How can an antibody hold a surface dotted with lysines, whose long, flexible side chains end in a charge that is costly to take out of water? This site on a lipocalin-like domain-containing protein from Flavobacterium branchiophilum posed that problem, with lysines set among polar, acidic and hydrophobic residues on strands and loops. All structures and all changes in binding described here were computed, not measured.

Target sequence: MTFKNLFLIGLGMLFFSCTPSKPIEEAKINGYWEIQNVVLPDGSEKGYKVNESIDYFEIKNHKGFRKKVHPQLDGSYLVSDDFEDVKVIQQSGKSYLVYPKTKDTVKEEILQASEHFLVLKDAKGFEYQYNRQEPYSKK

Starting antibody Fv: VH: EVKLLESGGGLVQPGGSLKLSCAASGFTFSDSSMNWVRQAPGKGLEWIGEIDPSGTTINYTPSLKDKFIISRDNAKNTLYLQMIKVRSEDTALYYCVREEQEYSEFDSWGQGTLVTVSA VL: QAVVTQESALTTSPGETVTLTCRSSTGAVAMGHFANWVQEKPDHLFTGLIGGTSNRVPGVPARFSGSLIGDKAALTITGAQTEDEAIYFCALEGPSDTVFGGGTKLTVL

Folding the sequences together gives this model.
């Protein structure tokens, strides 16, 4: 096997690994999410070790709310009174979270919503990367 | 300039059917939620239903869902309302209404098309 | 299904501040619902004023503002003008339906 044959095989494998991303499934946004990382517009990253709050989404028919919950030592969540009403919208083939009651809230592009990951990007280019959390106290 | 133009209204007998159209221009129709709203003579406004930009989520006032079918054709920039087995209480002006999605505003209204149901 | 209630009529004078309210029979308007305000002038001329509870539609005069007051949506006209004489409808937009109130006739004398 020659070096040129190895190069062509490797290039073909890279081409086949470029699969299209899945459409955003709105139902996958629902649940509890812990911030893990923020990618800044310059590409640098800021990791998180200890989180003071968890985001909770509940959305049906493109409308719902987002609220902060606070994990407790016994594994339960203390529910805060703070919430934001939210919509999921489509524009030019992209999905966004928008907050119609809050004039100064920048809309957030939904880059990924899966079983384990939620990735949101604001208009300033900050990318927020979340992992799904399960309520420990639901037992 | 956003423009919404309803058509297809007229005289119809009880039990008949009628299909209304709303021609849209001046905005990206396929990015907007659209609504039908009616006003019976001497009455207030009644929301009939909504259809999302893709046409996959359609909601109706519960008492009206078996009487009306909302659809859209994004290639023709047209919203539709199919009326089924009309009754005299369906006599009204029927309005096409755009909902701006980011701020949830019913920001553009057509002039309405009159449907008259009489024996 | 909710019933949306508005004042049937209000009277004000030019230059005065007037507030119209919008109440849901199912409770607070704040969570899960967006209020819309629409003006009707003769002959069935409808103009959107406020959406998302507090967002003024572009081109609407700044004297119109939307807010929440307690568990009600509110439309406030700061410095009412004679051309503001009209019928004002609120609509509460939720996840599955939108419900219009009965409308408030505003008289400006």
């Amino acid at each position: 096997m020659t070096f040129k044959n190895l190069f062509l095989i490797g290039l073909g494998m890279l081409f086949f690994s470029c699969t299209p991303s899945k459409p955003i499934e709105e139902a996958k946004i629902n649940g509890y999410w812990e911030i893990q990382n923020v990618v800044l517009p310059d590409g640098s990253e800021k990791g998180y070790k200890v989180n003071e709050s968890i985001d909770y989404f509940e959305i049906k028919n493109h409308k719902g709310f987002r609220k902060k919950v606070h994990p407790q030592l016994d594994g339960s969540y203390l529910v805060s009174d703070d919430f934001e009403d939210v919509k999921v919208i489509q524009q030019s083939g992209k999905s966004y979270l928008v907050y119609p009651k809050t004039k100064d809230t920048v809309k957030e592009e939904i880059l990924q919503a899966s079983e384990h990951f939620l990735v949101l990007k604001d208009a300033k280019g900050f990318e927020y990367q979340y992992n799904r959390q399960e309520p420990y106290s639901k037992k | 300039e956003v423009k919404l133009l309803e058509s297809g209204g007229g005289l119809v007998q009880p039990g008949g059917s009628l299909k209304l159209s709303c021609a849209a221009s001046g905005f990206t129709f396929s990015d907007s939620s659209m609504n039908w709203v009616r006003q019976a003579p001497g009455k207030g406004l009644e929301w009939i239903g909504e259809i999302d930009p893709s046409g996959t989520t359609i909601n109706y006032t519960p008492s009206l869902k078996d009487k009306f079918i909302i659809s859209r054709d994004n290639a023709k920039n047209t919203l539709y309302l199919q009326m089924i087995k009309v009754r005299s209480e369906d006599t009204a002006l029927y309005y096409c209404v755009r909902e701006e999605q980011e701020y949830s505003e019913f920001d553009s209204w057509g002039q309405g098309t009159l449907v008259t149901v009489s024996a | 299904q909710a019933v949306v209630t508005q004042e049937s009529a209000l009277t004000t004078s030019p230059g005065e501040t007037v507030t119209l309210t919008c109440r849901s029979s199912t409770g607070a308007v704040a969570m899960g619902h967006f209020a819309n305000w629409v003006q009707e002038k003769p002959d069935h001329l409808f103009t959107g004023l406020i959406g998302g509870t507090s967002n003024r539609v572009p081109g609407v005069p700044a004297r119109f503002s939307g807010s929440l007051i307690g568990d009600k949506a509110a439309l406030t006209i700061t410095g009412a003008q004679t051309e503001d004489e009209a019928i004002y409808f609120c609509a509460l937009e939720g996840p599955s339906d939108t419900v219009f109130g009965g409308g408030t006739k505003l008289t400006v004398l």

Binder residues carry H: for the heavy chain or L: for the light chain, and target residues carry no prefix. Numbering runs sequentially along each chain and follows no antibody scheme. The parent sequence means the best design at the time of each trial.

Trial 1 changed S to P at position H:104, in CDR-H3. The predicted outcome was a large loss of affinity. The serine had hydrogen-bonded to K87, and the variant could not be placed reliably on the target. Proline lacks a hydroxyl and restricts the backbone, either of which could have unsettled this loop. The serine stayed.

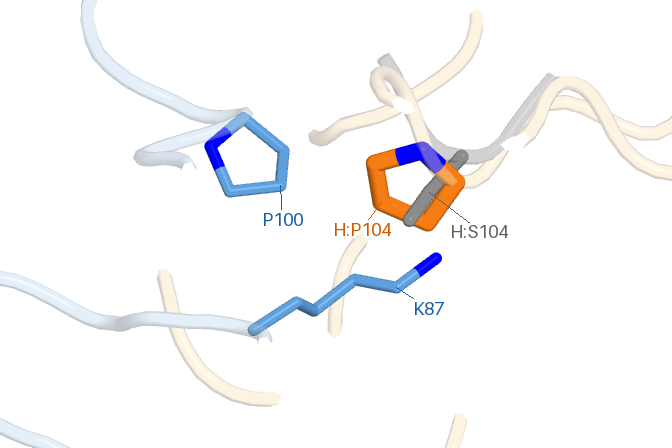
S to P at H:104, overlaid on the parent pose, with the old side chain gray, the new one orange and target residues K87 and P100 blue. Only one of the repeated predictions is pictured each time, with dashes for its possible hydrogen bonds; the discussion ignores those that don't recur across predictions.

Trial 2 changed F to A at position L:34, in CDR-L1. Modelled binding worsened sharply. The ring had rested against D85, K87, P100 and K101, and no dependable complex emerged without it. A methyl group probably could not replace a broad face suited to proline and the hydrocarbon stems of lysines. The substitution was dropped.

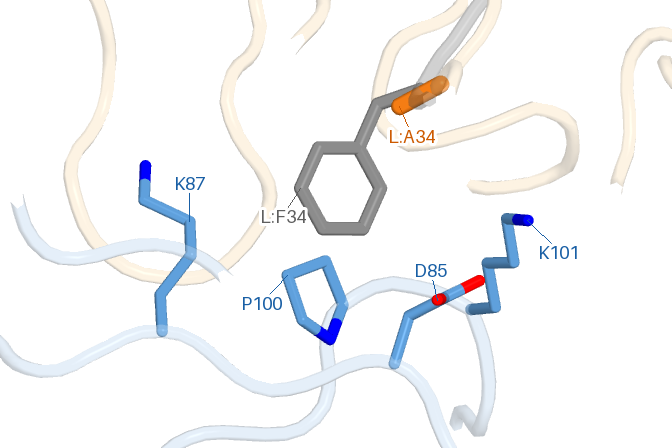
F to A at L:34, overlaid on the parent pose beside D85, K87, P100 and K101.

Trial 3 combined D to Q at position H:52, Y to N at position H:103 and S to L at position L:54. Against the parent sequence, the variant was predicted to be a far weaker binder. H:D52 had hydrogen-bonded to the target's H62, while H:Y103 and L:S54 had only grazed P100 and K101, respectively. With the new binding geometry uncertain, the loss could not be assigned to any one substitution, and none was kept.

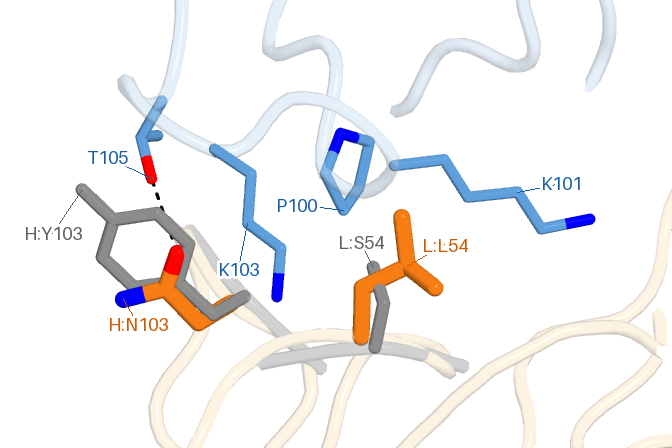
S to L at L:54 and Y to N at H:103, with P100, K101, K103 and T105.

Trial 4 changed S to D at position L:96, in CDR-L3. With this substitution, affinity was expected to increase. The serine had scarcely reached N61, whereas the aspartate formed a salt bridge with K60. L:P95 also settled against K60, and H:N59 gained a hydrogen bond to N61. Pairing the lysine's charge plausibly steadied this part of the interface. The variant became the parent sequence.

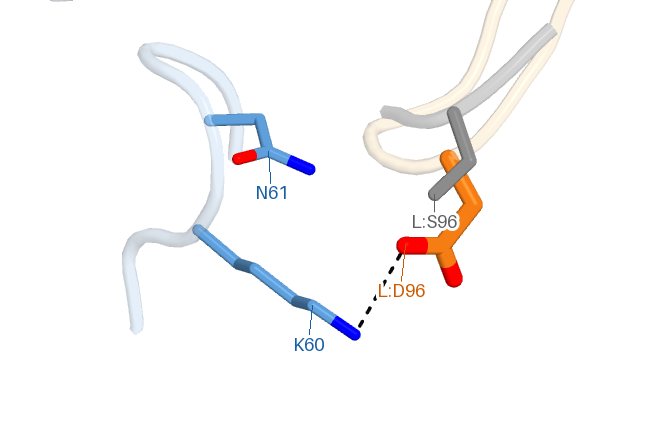
S to D at L:96, with K60 and N61.

Trial 5 changed D to E at position H:31, in CDR-H1. Computed affinity stayed about level with that of the parent sequence. In the parent, the aspartate only brushed Q90, Q91 and S92. The longer glutamate lay against Q91 and hydrogen-bonded to the S92 backbone, but the bond from H:N59 to N61 disappeared. Gain and loss may have cancelled, and the aspartate was retained.

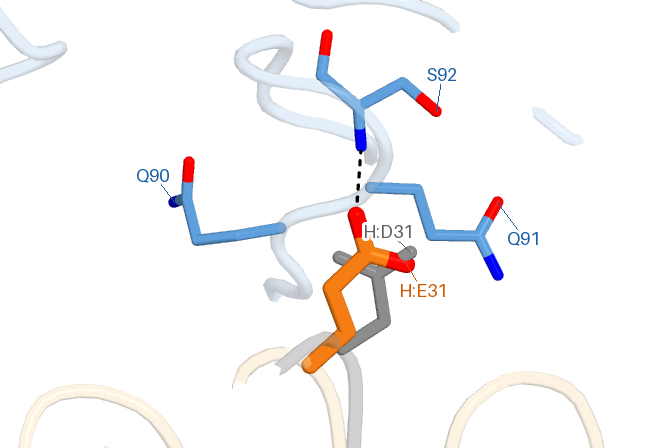
D to E at H:31, with Q90, Q91 and S92.

Trial 6 changed A to D at position L:30, in CDR-L1. The prediction was a steep loss of affinity. The alanine had made glancing contact with D85 and K101, and the variant gave no trustworthy pose. Although a lysine was nearby, the added carboxylate may have been repelled by D85 or poorly solvated. The alanine stayed.

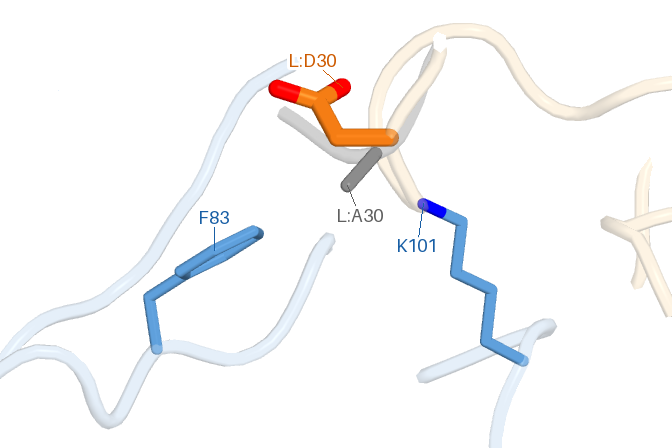
A to D at L:30, overlaid on the parent pose beside F83 and K101.

Trial 7 combined S to N at position H:104, F to Y at position L:34 and T to L at position L:53. Predicted binding worsened. The asparagine preserved the hydrogen bond to K87 and the contact with P100, and the tyrosine kept the phenylalanine's partners. The leucine, however, hardly met K101, against which the threonine had packed. Hydrogen bonds from H:N59 to N61 and from L:S54 to the K101 backbone were lost, as was the contact of L:P95 with K60. The fit seemed generally looser, but no single cause was isolated, and the set was discarded.

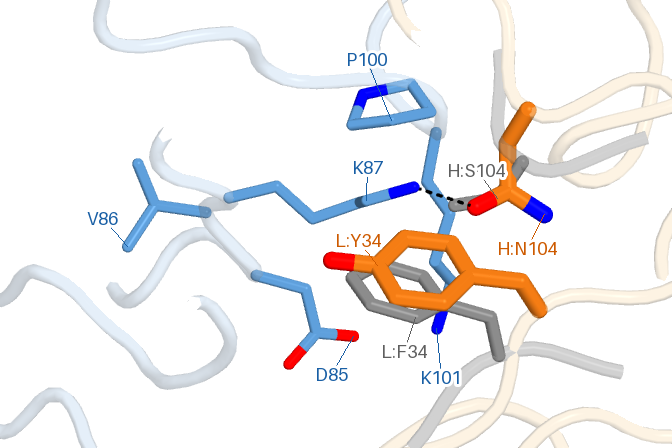
F to Y at L:34 and S to N at H:104, with D85, V86, K87, P100 and K101.

Trial 8 changed G to P at position L:52, in CDR-L2. Relative to the parent sequence, this was modelled as a much weaker binder. The glycine had only skimmed P100 and K101, and the variant had no credible placement, so contacts explained little. The loop may need a backbone shape that glycine allows and proline forbids. The glycine was kept.

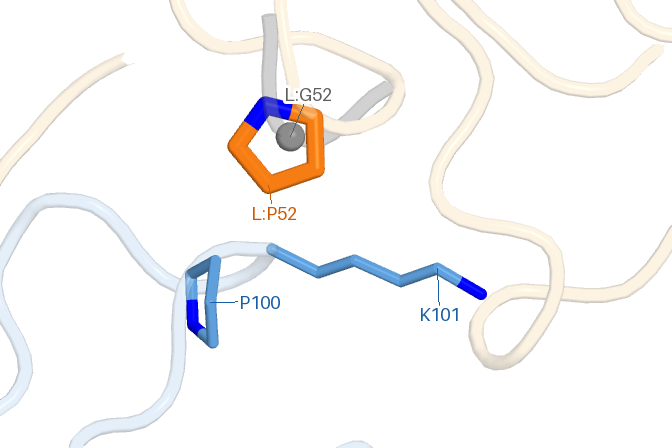
G to P at L:52, overlaid on the parent pose beside P100 and K101.

Trial 9 changed D to W at position L:96. Affinity was expected to decrease greatly as a result. The carboxylate that paired with K60 was gone, and the complex could not be modelled with confidence. Serine had supported a pose without that salt bridge, so the bulk of the indole probably added a penalty of its own. The aspartate stayed.

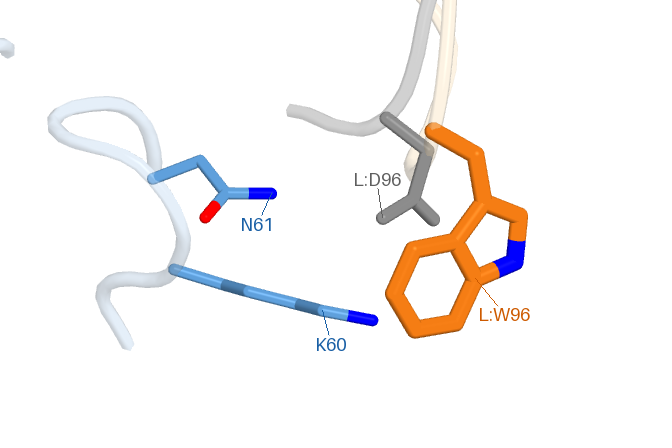
D to W at L:96, overlaid on the parent pose beside K60 and N61.

Trial 10 combined A to T at position L:30, P to R at position L:95 and D to S at position L:96. Predicted affinity sank far below that of the parent sequence. The threonine kept only a faint contact with D85. The proline had lain against K60 and made a backbone hydrogen bond to N61, whereas the arginine merely grazed E58 and K63. The serine gave up the K60 salt bridge for a light touch on N61.

The binder also shifted. H:D31, H:Q101 and H:Y103 found new contacts with S92, Q90 and T105, respectively, but H:E50 lost its salt bridge to K63, and hydrogen bonds from H:N59 to N61 and H:Q101 to K87 broke. A more positive CDR-L3 plausibly suited the nearby lysines poorly, though the substitutions were not separated. None was carried forward.

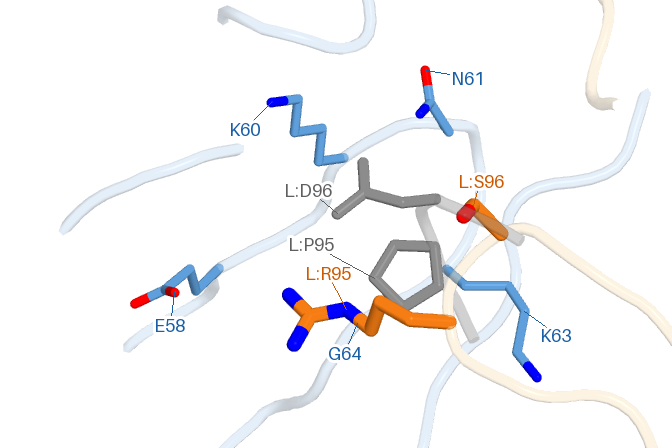
P to R at L:95 and D to S at L:96, with E58, K60, N61, K63 and G64.

Trial 11 combined N to M at position H:59, Y to K at position H:103 and M to G at position L:31. The computed outcome was a gain of affinity. H:M59 packed against N61 in place of a hydrogen bond, and H:K103 remained peripheral, brushing T105 as well as P100. Position L:31 traded side-chain packing on F65 and F83 for a backbone hydrogen bond to D85.

Elsewhere, H:E102 gained a hydrogen bond to Q91, while L:S54 lost its bond to K101, and K63 lost its salt bridge with L:E93 and its bond to the L:G94 backbone. Glycine may have let CDR-L1 sit closer to the strand bearing D85, but the credit could not be divided. All three substitutions entered the parent sequence.

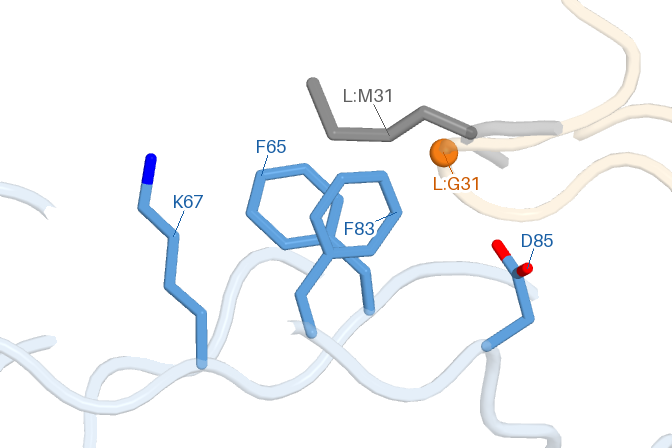
M to G at L:31, with F65, K67, F83 and D85.

Trial 12 changed G to L at position L:94, in CDR-L3. Modelled binding deteriorated severely. The glycine had been in only marginal contact with K63, and the leucine made a backbone hydrogen bond to it. However, L:G31 lost its bond to D85 and L:F34 came away from K101. The larger side chain apparently disturbed CDR-L1, outweighing the local gain. The substitution was dropped.

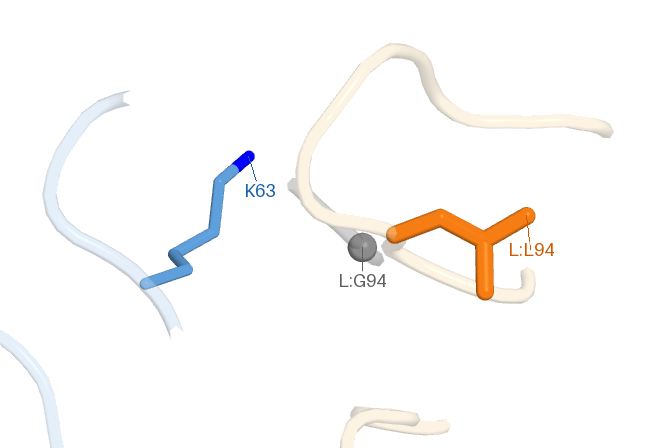
G to L at L:94, with K63.

Trial 13 changed S to P at position L:54, in CDR-L2. Compared with the parent sequence, the variant was predicted to be the stronger binder. The serine by then scarcely touched K101, whereas the proline ring packed against it. H:S104 gained contact with P100, although H:Q101 lost its backbone bond to K87. A compact, rigid ring may have suited both the loop and the lysine stem. Leucine here had been tried only alongside other substitutions, so tolerance for larger groups remained unclear. The proline was carried forward.

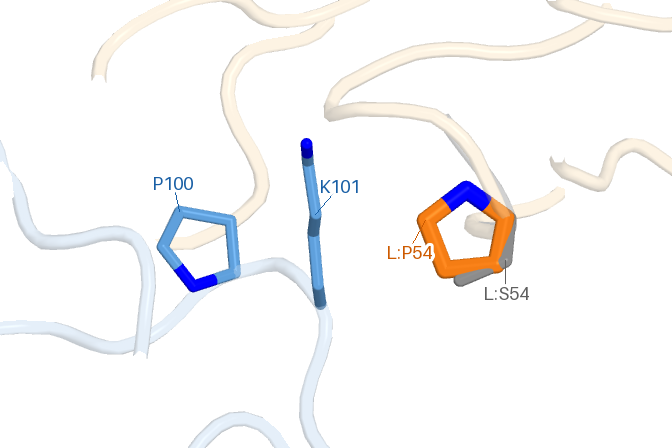
S to P at L:54, with P100 and K101.

Trial 14 changed S to E at position H:54, in CDR-H2. Affinity was expected to remain about the same. Both residues only skirted Q90, so the new charge probably stayed in water without a partner. The serine was retained.

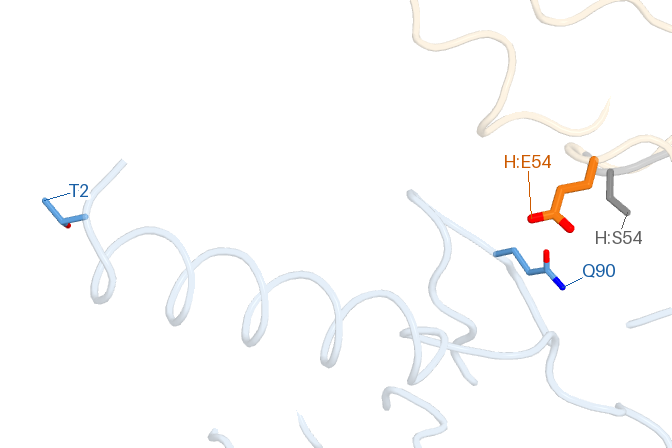
S to E at H:54, with T2 and Q90.

Trial 15 changed G to Y at position L:32, in CDR-L1. Computed affinity fell far below that of the parent sequence. The glycine backbone had hydrogen-bonded to D85 and to the backbone of G64, and the variant yielded no reliable complex. So close an approach probably left no room for an aromatic ring. The glycine stayed.

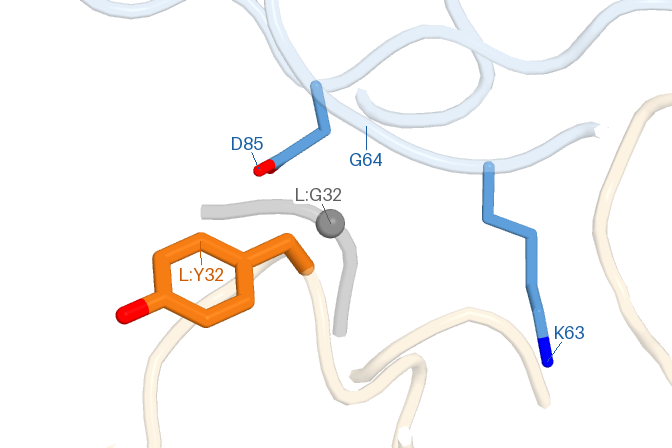
G to Y at L:32, with K63, G64 and D85.

Trial 16 changed T to P at position H:57, in CDR-H2. The prediction was essentially no change in affinity. The threonine had rested on N61 and H62 and hydrogen-bonded to the latter. The proline kept only the packing on H62, and H:D52 stopped packing against that histidine. The lost contacts may have contributed little, or been offset by a stiffer loop. The substitution was not adopted.

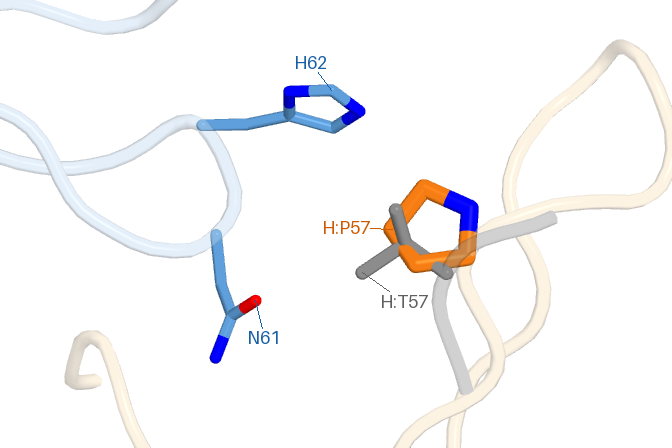
T to P at H:57, with N61 and H62.

The best design was that of trial 13, carrying H:M59, H:K103, L:G31, L:P54 and L:D96. It was predicted to bind far better than the starting Fv, with a confidently modelled interface.

Final sequence: VH: EVKLLESGGGLVQPGGSLKLSCAASGFTFSDSSMNWVRQAPGKGLEWIGEIDPSGTTIMYTPSLKDKFIISRDNAKNTLYLQMIKVRSEDTALYYCVREEQEKSEFDSWGQGTLVTVSA VL: QAVVTQESALTTSPGETVTLTCRSSTGAVAGGHFANWVQEKPDHLFTGLIGGTPNRVPGVPARFSGSLIGDKAALTITGAQTEDEAIYFCALEGPDDTVFGGGTKLTVL

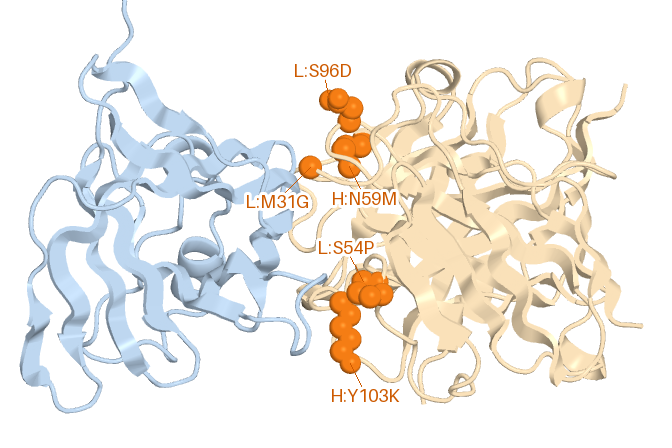
The whole final complex, with the target pale blue, the binder pale orange and side chains that differ from the start as orange spheres.

Overall, the predictions favored a binder that met the lysines at both tip and stem. Carboxylates at L:96, H:50, H:99 and H:102 paired with K60, K63, K87 and K107, respectively, though only L:96 was varied. An aromatic ring at L:34 lay across K63, D85, K87, P100 and K101. Compact residues, threonine at L:53 and proline at L:54, packed on K101, and a small polar serine at H:104 hydrogen-bonded to K87. Glycine was favored at L:32, where the backbone itself bound the target, and at L:94. It also appeared at L:31, as part of a joint gain.

The predictions disfavored bulk at L:32, L:94 and L:96, removal of the L:34 ring, and proline at H:104 or L:52. Added negative charge depended on placement: it was favored opposite K60, made little difference at H:54, and was strongly disfavored at L:30, near the target's own D85.